The binder in this study, a nanobody, covered a patch of helices and loops on the target, where exposed nonpolar side chains lay among polar and charged ones. The target was RPABC1 from Chytridiomycetes, a subunit shared by DNA-directed RNA polymerases I, II and III. All structures and effects on binding described here came from computation, with no experiment behind them.

Target sequence: MSSAMTPEEEEASRLYRIFKTLLEMVSDRGYQVSQAQSGQSLEEFKQIYCPNGKPDRPNMSFIVKYPDERGGDELLVVFHDEKVGKEIIKMIFKRMEEMRYSRGILVFQKSLTSQAAQIVQEMQQTYHLELFKENELLVNITRHILVPAHEVMSDAEKKQLLQRYRLKEQQLPRIQLGDPIAKYYGLKRGQVVRIIRPSETAGKYVTYRLCW

Starting nanobody: QVQLVESGGGLVQAGGSLRLSCAASGRTFDIVLMGWFRQAQGKEREFVATIFVAVGLTYYTNSVKGRFTISRDDATNTVYLQMNSLKPEDTAIYYCAAETLGNVRSYPSRDSFDYWGQGTQVTVSS

This is the structural model for those sequences.
Amino acid sequence: MSSAMTPEEEEASRLYRIFKTLLEMVSDRGYQVSQAQSGQSLEEFKQIYCPNGKPDRPNMSFIVKYPDERGGDELLVVFHDEKVGKEIIKMIFKRMEEMRYSRGILVFQKSLTSQAAQIVQEMQQTYHLELFKENELLVNITRHILVPAHEVMSDAEKKQLLQRYRLKEQQLPRIQLGDPIAKYYGLKRGQVVRIIRPSETAGKYVTYRLCW
Amino acid sequence: QVQLVESGGGLVQAGGSLRLSCAASGRTFDIVLMGWFRQAQGKEREFVATIFVAVGLTYYTNSVKGRFTISRDDATNTVYLQMNSLKPEDTAIYYCAAETLGNVRSYPSRDSFDYWGQGTQVTVSS
């Protein structure tokens, strides 16, 4: 079946999917997402972010907050057009510094220059900037039927797990930092995910992986 | 839109190896998921392996885990199925399949693939 959309309409639809995936992702991480954003239709999205039929990626940038009172554990999400150079990375870090944010997400269309990538790596200890290429966000992989449910465990839950089963953390199977699921949840070294798989007999298989 | 062409099938002894290839052409930018299915004579088509092409996440049916590896060459839009330690039970026509955004689908996506290749025969002799 051939598409009924123009190239501009296809791009808007793709960005809408990416935007929704990001909202789901940050919500799954525990950040608050407004009902206006989460319930936004494609038409509403286009009115806000594609006013002349052309997407305005920088205008899609937003901030989300945890619901608790710890004073603005906040995440800056930035969209940027084309190739991302070092000046854009420095601008993002300057904004994070001014707003006292320690975490950010950069969604980029094509690539970063080697200098931009180097700066992100060098600053990792001070400002944790996560990098997502747009095509990685076209589908929320955690919602796909092939992907089992993953739950990020708190440090307390991890301790209880290890004590209950008399395990050392090194005995857990691993999930690498670069794994798409680890990236989705923004996992850090030492975090454990619980993986829940359905069974044919209405039971569940529960396994655990250490992010390393 | 999308055309899928398999190659690499053939006759091999039990314990041997084969590598299947699937070249995608057309509107390949919209491909989300590629995979391999197989159909033995007189049986239903069954899932073998899939890969999320953008992120590289893979899944396998239990009977091939540890023996088969699905991979993708990002530069050529080609998906491979490396089949090791082949058994007579692996004898089948192997089909490449793709799921794309070009078909309007609600999320969560169904496990149905929109495009299929013509298939390539794999025969494992005892």
């Amino acid at each position: 079946m051939s598409s009924a959309m123009t190239p501009e309409e296809e791009e808007a639809s793709r960005l809408y999917r990416i935007f929704k995936t990001l909202l789901e992702m940050v919500s799954d991480r525990g950040y608050q997402v407004s009902q206006a954003q989460s319930g936004q239709s494609l038409e509403e999205f286009k009115q806000i972010y594609c006013p002349n039929g052309k997407p305005d990626r920088p205008n899609m940038s937003f901030i989300v907050k945890y619901p608790d009172e710890r004073g603005g554990d906040e995440l800056l999400v930035v969209f940027h057009d084309e190739k991302v150079g070092k000046e854009i990375i420095k601008m993002i870090f300057k904004r994070m510094e001014e707003m006292r944010y320690s975490r950010g997400i950069l969604v980029f269309q094509k690539s970063l220059t080697s200098q931009a990538a180097q700066i992100v790596q060098e600053m990792q200890q001070t400002y944790h900037l996560e990098l997502f290429k747009e095509n990685e966000l076209l589908v929320n992989i955690t919602r796909h039927i092939l992907v089992p449910a993953h739950e990020v465990m708190s440090d307390a839950e991890k301790k209880q797990l290890l004590q209950r089963y008399r395990l050392k953390e090194q005995q857990l199977p691993r999930i690498q930092l670069g794994d798409p699921i680890a990236k989705y949840y923004g996992l850090k070294r030492g975090q454990v995910v619980r993986i829940i798989r359905p069974s044919e007999t209405a039971g569940k298989y529960v396994t655990y992986r250490l992010c390393w | 839109q999308v055309q899928l062409v398999e190659s690499g099938g053939g006759l091999v002894q039990a314990g041997g190896s084969l590598r299947l290839s699937c070249a995608a052409s057309g509107r390949t930018f919209d491909i989300v998921l590629m995979g391999w299915f197989r159909q033995a004579q007189g049986k239903e088509r069954e899932f073998v392996a899939t890969i999320f092409v953008a992120v590289g996440l893979t899944y396998y049916t239990n009977s091939v885990k540890g023996r088969f590896t699905i991979s993708r060459d990002d530069a050529t839009n080609t998906v491979y199925l490396q089949m090791n330690s082949l058994k007579p039970e692996d004898t089948a026509i192997y089909y490449c399949a793709a799921e794309t955004l070009g078909n309007v689908r609600s999320y969560p996506s169904r496990d149905s693939f929109d495009y299929w290749g013509q298939g390539t025969q794999v025969t494992v002799s005892s």

Numbering runs sequentially along each chain, not by an antibody scheme. E10, R14, R17 and all residues numbered above 126 belong to the target; every replacement was made in the binder.

At the start, the binder's CDR1 formed salt bridges from R27 to target E10 and from D30 to R14, and rested V32 against V139. CDR2 spread over the target's N135 to V147 stretch and P180, while L101 in CDR3 met R17 and L138. This design served as the current lead when the rounds began.

## Round 1

V55I+L57I+Y59R, all in CDR2, made predicted affinity fall sharply, and the starting design stayed. V55 had nestled against target E136, I141 and P180, L57 had grazed that area, and Y59 had lain against L146 and V147. The variant could not be placed reliably. Extra bulk at 55 or a charge beside nonpolar side chains may have interfered.

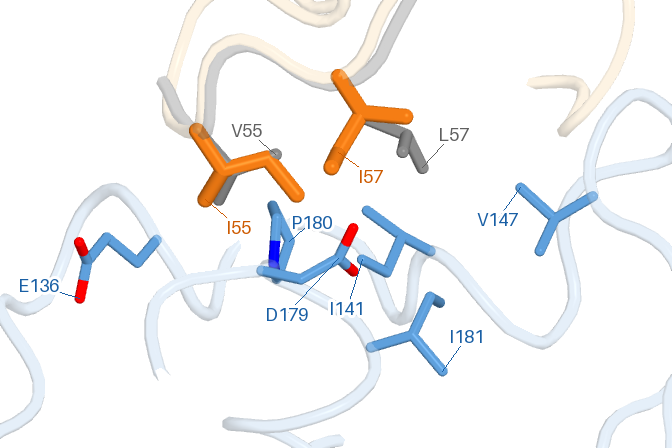
V55I and L57I, laid onto the earlier pose near target E136, I141, V147 and P180, with old side chains gray, new ones orange and target residues blue. Only one of the repeated predictions is pictured each time, with dashes for its possible hydrogen bonds; the text goes by what most predictions agree on, which may be fewer bonds.

## Round 2

L57N+Y107W came out far behind in the prediction and was dropped. L57 had lightly touched target I141, V147 and P180, and Y107 in CDR3 had brushed H144. No dependable complex emerged, leaving it open whether a polar amide suited the nonpolar patch poorly or the larger ring lacked room.

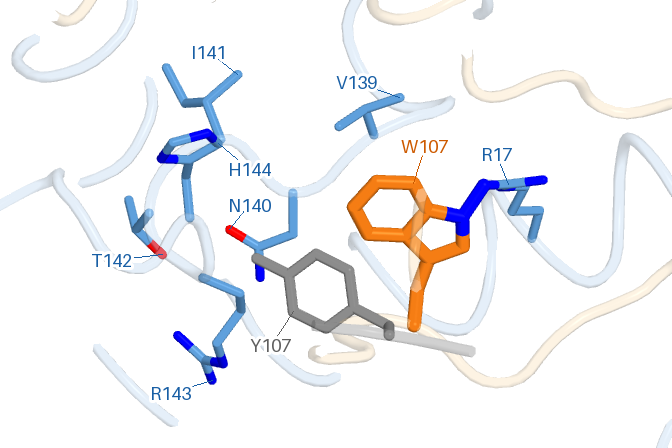
Y107W with target R17 and the V139 to H144 stretch.

## Round 3

V55M+S109T was expected to hurt binding, so the current lead remained. S109 in CDR3 had no lasting target contact, whereas V55 sat among E136, I141 and P180. That makes the longer, flexible methionine the likelier cause, although the variant's pose was too uncertain to show it.

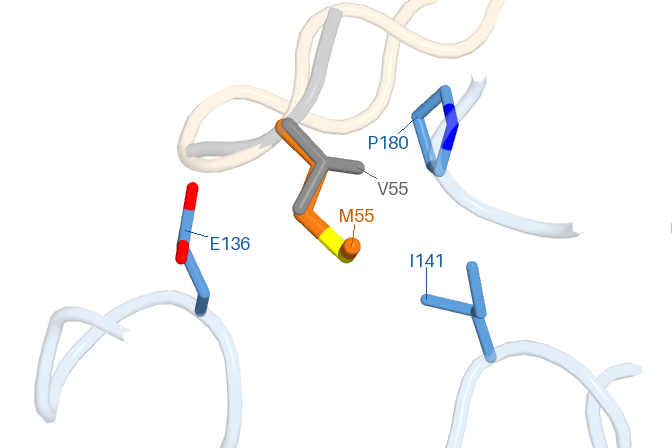
V55M beside target E136, I141 and P180.

## Round 4

With V55T+Y107P, the binder was predicted to bind much more weakly, and neither replacement was kept. Threonine has valine's shape but would bring a hydroxyl toward target I141 and P180. Proline removed the ring near H144 and would constrain the CDR3 backbone. Without a trustworthy pose, either explanation remained possible.

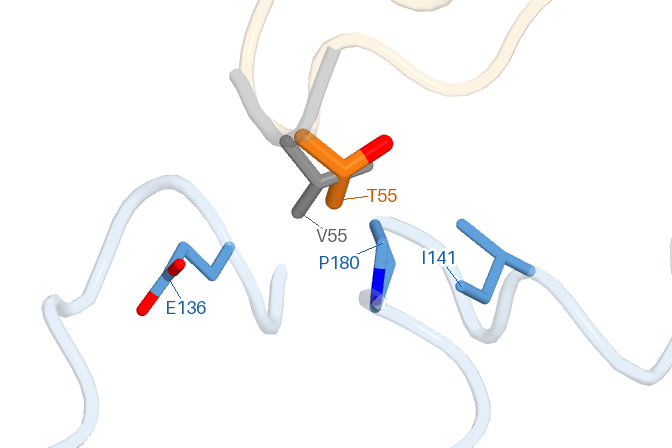
V55T among target E136, I141 and P180.

## Round 5

G102D+V104Y raised predicted affinity, and the variant became the current lead. Neither CDR3 position had held a steady contact before. Y104 now lay against target V139 and H144 and hydrogen-bonded to the backbone of N140, while D102 still lacked a partner. Tyrosine, offering both a broad ring and a hydroxyl, plausibly supplied the gain, though it was not tested alone.

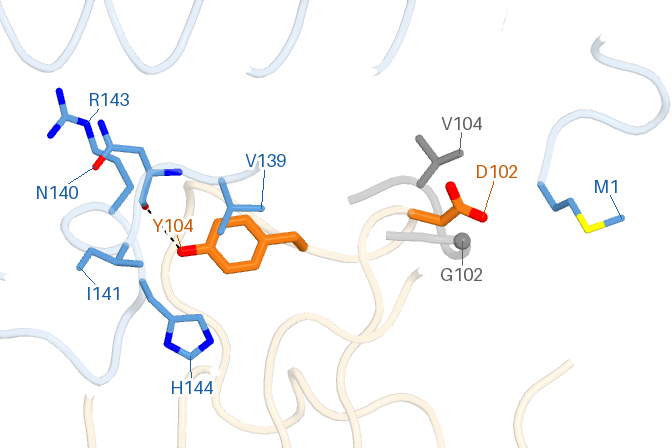
V104Y and G102D, with the old binder laid onto the new pose, near target V139, N140, R143 and H144.

## Round 6

F52V+V55M was expected to reduce affinity greatly and was discarded. In CDR2, the F52 ring had covered target I141, H144 and V147, next to the V55 site. The prediction did not settle on a binding mode. Valine probably could not fill the ring's space, but methionine at 55 had also appeared in an unfavorable variant before.

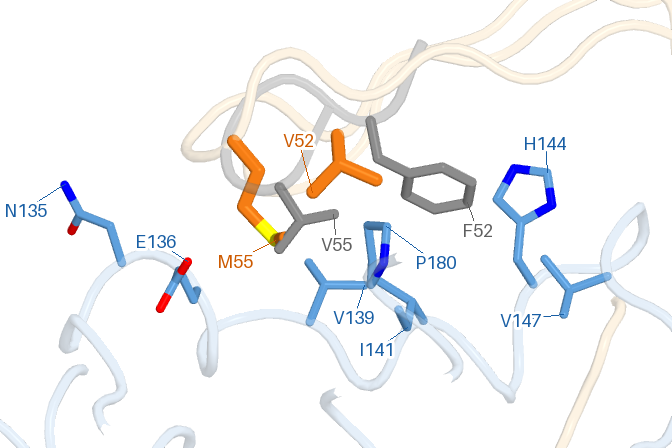
F52V and V55M near target E136, V139, I141, H144, V147 and P180.

## Round 7

D30Q+Y59F+S106G came out ahead in the prediction and took over as the current lead. Without its hydroxyl, residue 59 moved from target V147 and P148 to H144, L146 and V147. In CDR3, S106 had skimmed R143; G106 formed a backbone-to-backbone hydrogen bond with I145, perhaps aided by glycine's flexibility. Residue 30 merely traded a faint contact with R14 for one with E10.

The pose shifted too. F52 exchanged V147 for V139, A54 reached E136 and L57 settled against I141, while Y104 lost H144 and its bond to N140.

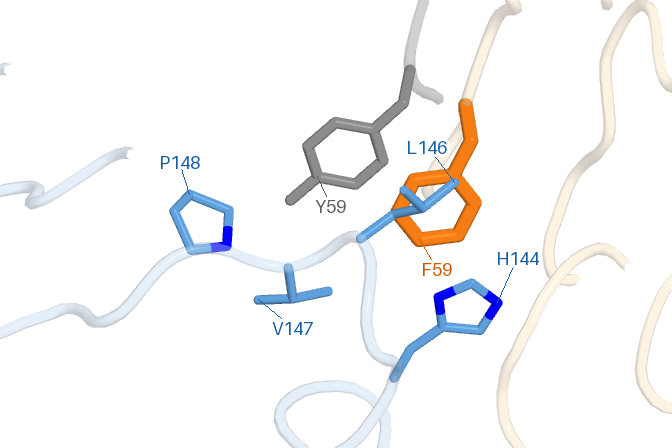
Y59F beside target H144, L146, V147 and P148.

## Round 8

Predicted affinity fell steeply with R27Y+V32K, leaving the current lead in place. These CDR1 replacements removed the arginine that paired with target E10 and put a charged lysine where valine had met nonpolar V139. Either could have been costly, and no reliable structure was obtained to distinguish them.

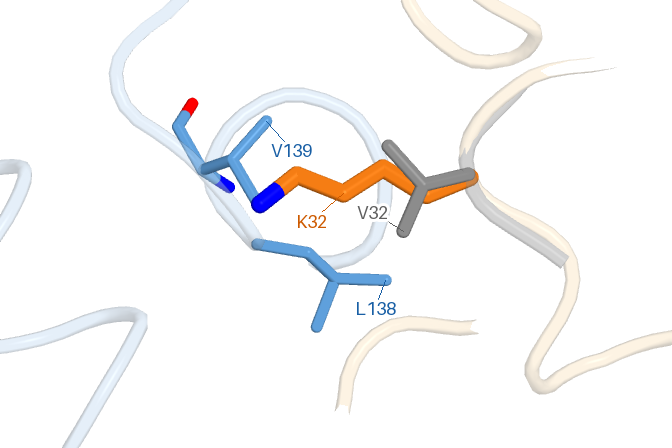
V32K, laid onto the earlier pose, near target L138 and V139.

## Round 9

F29D+F59Y+G106D was predicted to bind more weakly and was set aside. CDR1 residue 29 lost its slight touch on target L138. Y59 returned to V147 and P148, and D106 only brushed R143, without the backbone bond to I145. Despite some new contacts, the gains of F52, A54 and L57 from round 7 disappeared, suggesting that the earlier fit had been undone.

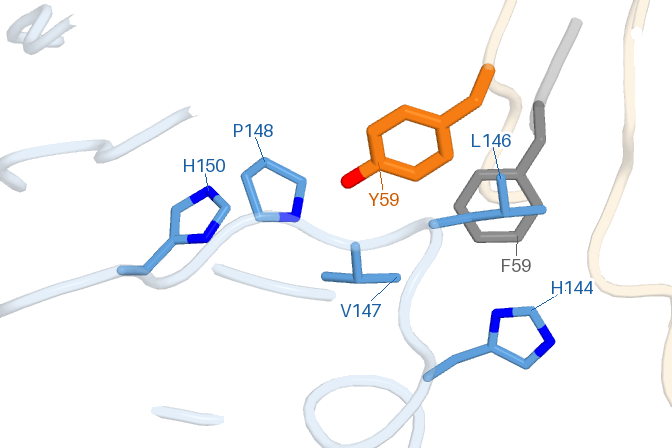
F59Y with target H144, L146, V147, P148 and H150.

## Round 10

L57F+F59Y+L101D was expected to hurt binding badly and went no further. L57 had rested on target I141 and P180, and F59 on H144, L146 and V147. L101 had lain against R17 and L138, its backbone hydrogen-bonding to R17. Aspartate might seem a natural partner for arginine, but it gave up leucine's nonpolar surface. The variant's placement was too doubtful to apportion the loss.

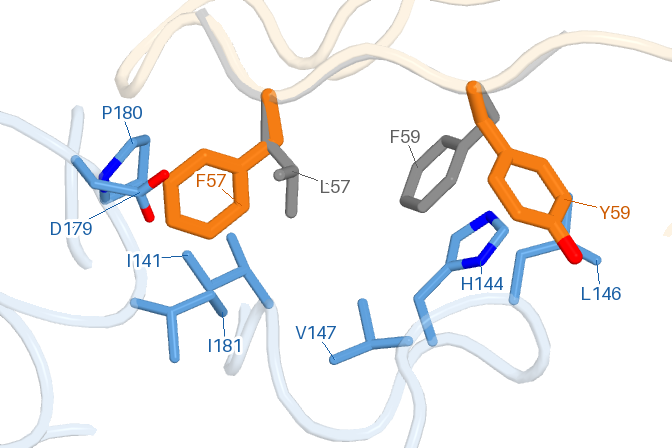
L57F and F59Y, laid onto the earlier pose, near target I141, H144, L146, V147 and P180.

## Round 11

A54G+D102Y lowered predicted affinity, so the current lead held. Deprived of its methyl group, CDR2 residue 54 kept only a tenuous contact with target N135 and E136. D102 had by then formed a salt bridge with R17; tyrosine leaned against that arginine but could not pair with its charge. Both losses probably outweighed a new contact between V32 and L138.

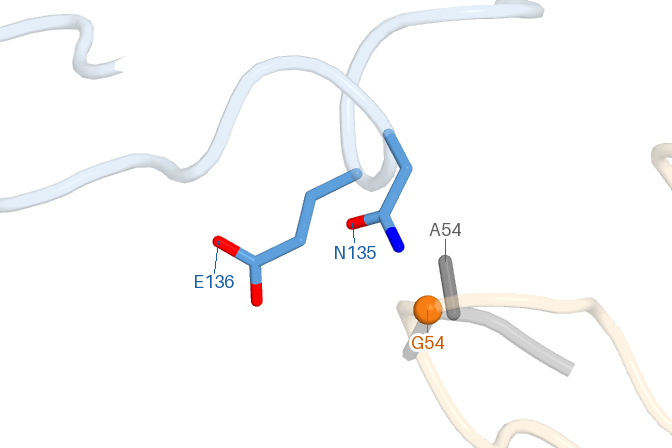
A54G beside target N135 and E136.

## Round 12

A54N+Y104L finished far behind in the prediction and was not carried forward. N54 gained a hydrogen bond to the backbone of target N135 but no longer lay against E136, and L104 lost tyrosine's hold on V139. F52, L57 and F59 each shed a contact as well. One added hydrogen bond apparently could not offset looser packing across the interface.

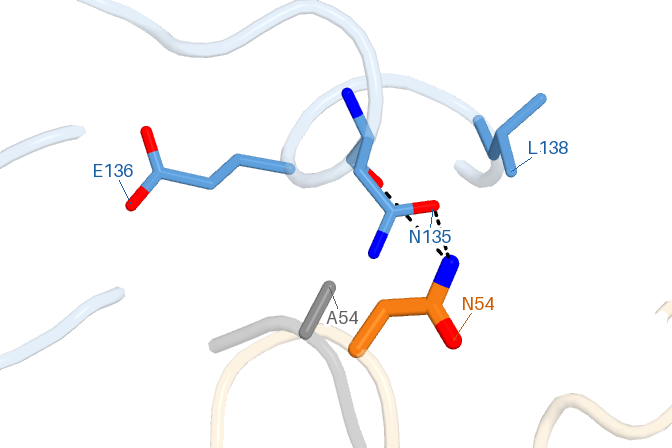
A54N near target N135, E136 and L138.

## Round 13

L101I+Y107E was expected to enhance affinity, and it became the current lead. I101 stayed against target R17 and L138 but lost the backbone hydrogen bond. E107 only grazed H144 and I145, where tyrosine had sat firmly against I145. These local changes do not explain the gain, although Y104 did recover its bond to the N140 backbone.

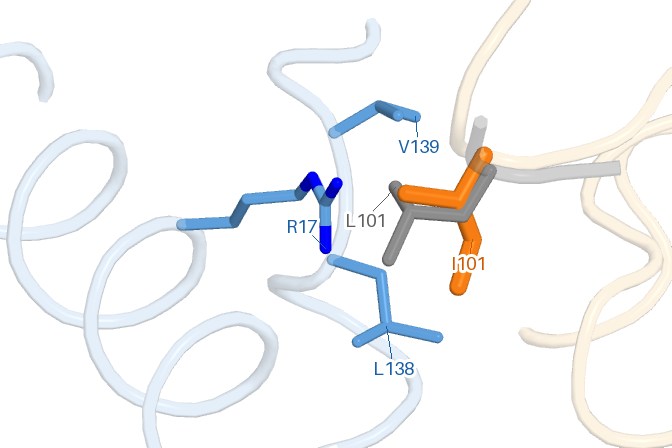
L101I with target R17, L138 and V139.

## Round 14

F59Y+G106D brought a large fall in predicted affinity and was rejected. Y59 slid from target H144 toward P148, and D106 exchanged the backbone bond with I145 for glancing contacts. The D102 salt bridge to R17 and the contact of CDR3 residue P108 with L146 also vanished, though Y104 and P108 reached H144. As in round 9, the two replacements came together, so their effects could not be separated.

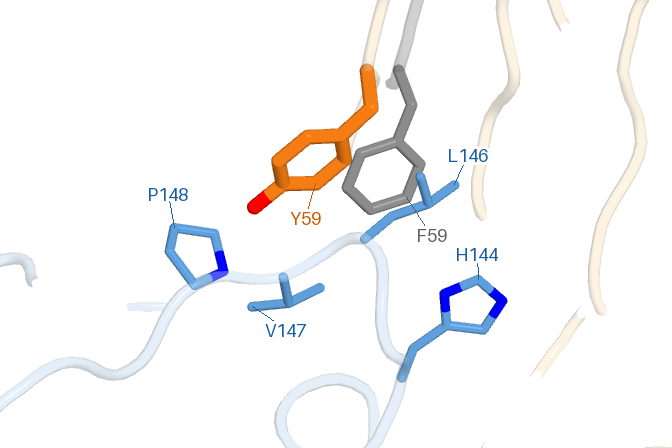
F59Y next to target H144, L146, V147 and P148.

## Round 15

L57Y+F59R+Y104F was predicted to bind far more weakly, and the current lead stood. Y57 reached beyond target P180 to I141, V147 and I181. R59 hydrogen-bonded to the L146 backbone but brought its positive charge close to R197. F104 contacted V139, N140 and H144 but lacked the hydroxyl for bonding to N140. The pose shifted and the G106 bond to I145 broke. Repulsion and lost hydrogen bonds may have outweighed the wider coverage.

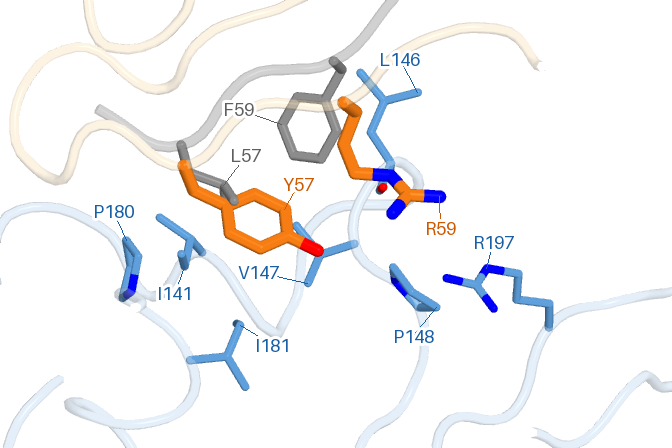
L57Y and F59R near target I141, L146, V147, P180, I181 and R197.

## Round 16

Predicted affinity rose with F59L+F113Y, which became the current lead. L59 kept phenylalanine's partners, target H144, L146 and V147, so an aromatic ring was not required there. CDR3 residue 113 made no steady contact in either form. L57 gained I181, and P108 gained H144 and I145, hinting that the smaller leucine let nearby residues settle closer.

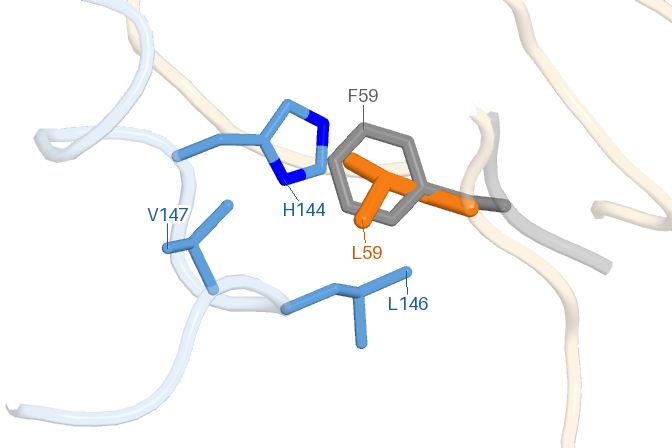
F59L against target H144, L146 and V147.

## Round 17

L59Y+I101V+E107D was expected to reduce affinity substantially and was not adopted. Y59 kept target L146 and V147 but lost H144. V101 retained R17 and L138 and added a backbone hydrogen bond to R17, while D107 just brushed H144. V32 gained L138, but L57 lost I141 and P108 lost H144. Tyrosine again seemed a poor fit at 59, though two other positions had changed with it.

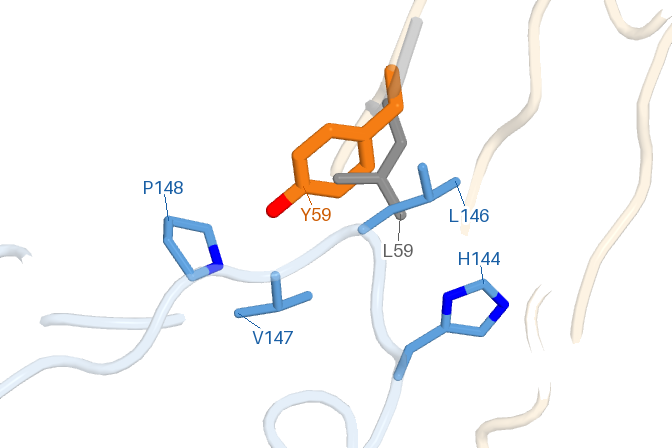
L59Y near target H144, L146, V147 and P148.

## Round 18

F52I+V55L fell far behind in the prediction, and the current lead was retained. F52 had spanned target V139, I141 and H144, with V55 against E136, I141 and P180. Both replacements were nonpolar, yet no credible pose resulted, suggesting that shape mattered here as well as hydrophobicity.

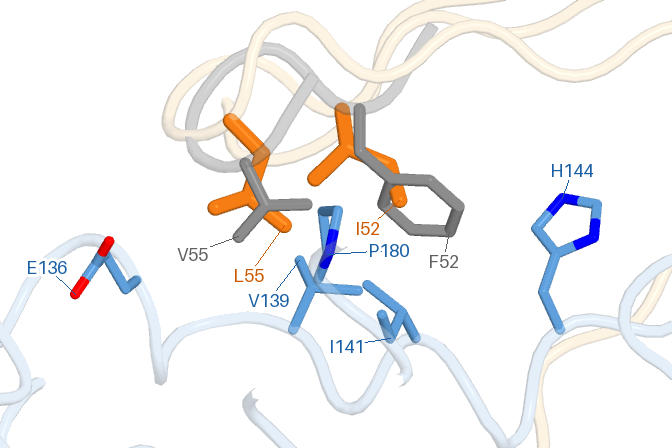
F52I and V55L with target E136, V139, I141, H144 and P180.

## What the predictions favor

The best design came from round 16 and carried D30Q+Y59L+L101I+G102D+V104Y+S106G+Y107E+F113Y. It was predicted to bind far more tightly than the start, with a confidently modelled interface.

Final nanobody: QVQLVESGGGLVQAGGSLRLSCAASGRTFQIVLMGWFRQAQGKEREFVATIFVAVGLTLYTNSVKGRFTISRDDATNTVYLQMNSLKPEDTAIYYCAAETIDNYRGEPSRDSYDYWGQGTQVTVSS

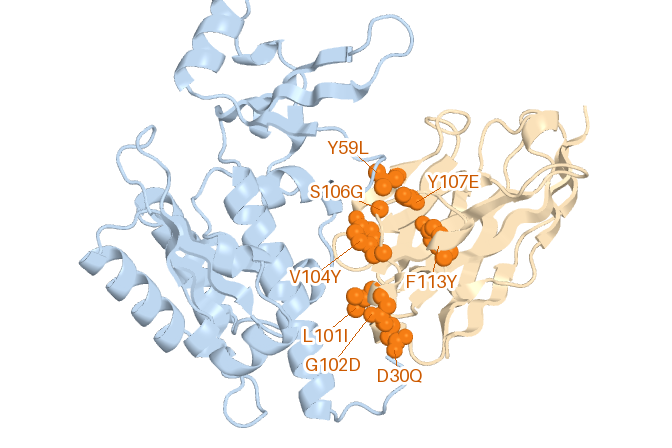
The whole final complex, with the target pale blue, the binder pale orange and side chains that differ from the start as orange spheres.

The predictions favored closely fitted nonpolar side chains in CDR2: F52 across target V139, I141 and H144, small A54 against N135 and E136, V55 among E136, I141 and P180, and L57 over I141, P180 and I181. Position 59 did best with leucine or phenylalanine against H144, L146 and V147. V32 in CDR1 and framework F47 extended this packing to V139 and L146.

In CDR3, they favored a branched nonpolar residue at 101 against target R17 and L138, and aspartate at 102 to pair with R17. Tyrosine at 104 covered V139 while hydrogen-bonding to the target backbone, glycine at 106 bonded to the I145 backbone, and P108 lay along H144 to L146.

Replacements always came in groups, so the cautions are inferences. The predictions argued against changing F52, A54, V55 or L57, even conservatively, and against tyrosine or arginine at 59. They also disfavored putting charges at 32, 101 or 106, or giving up the charge at 102 or the tyrosine at 104.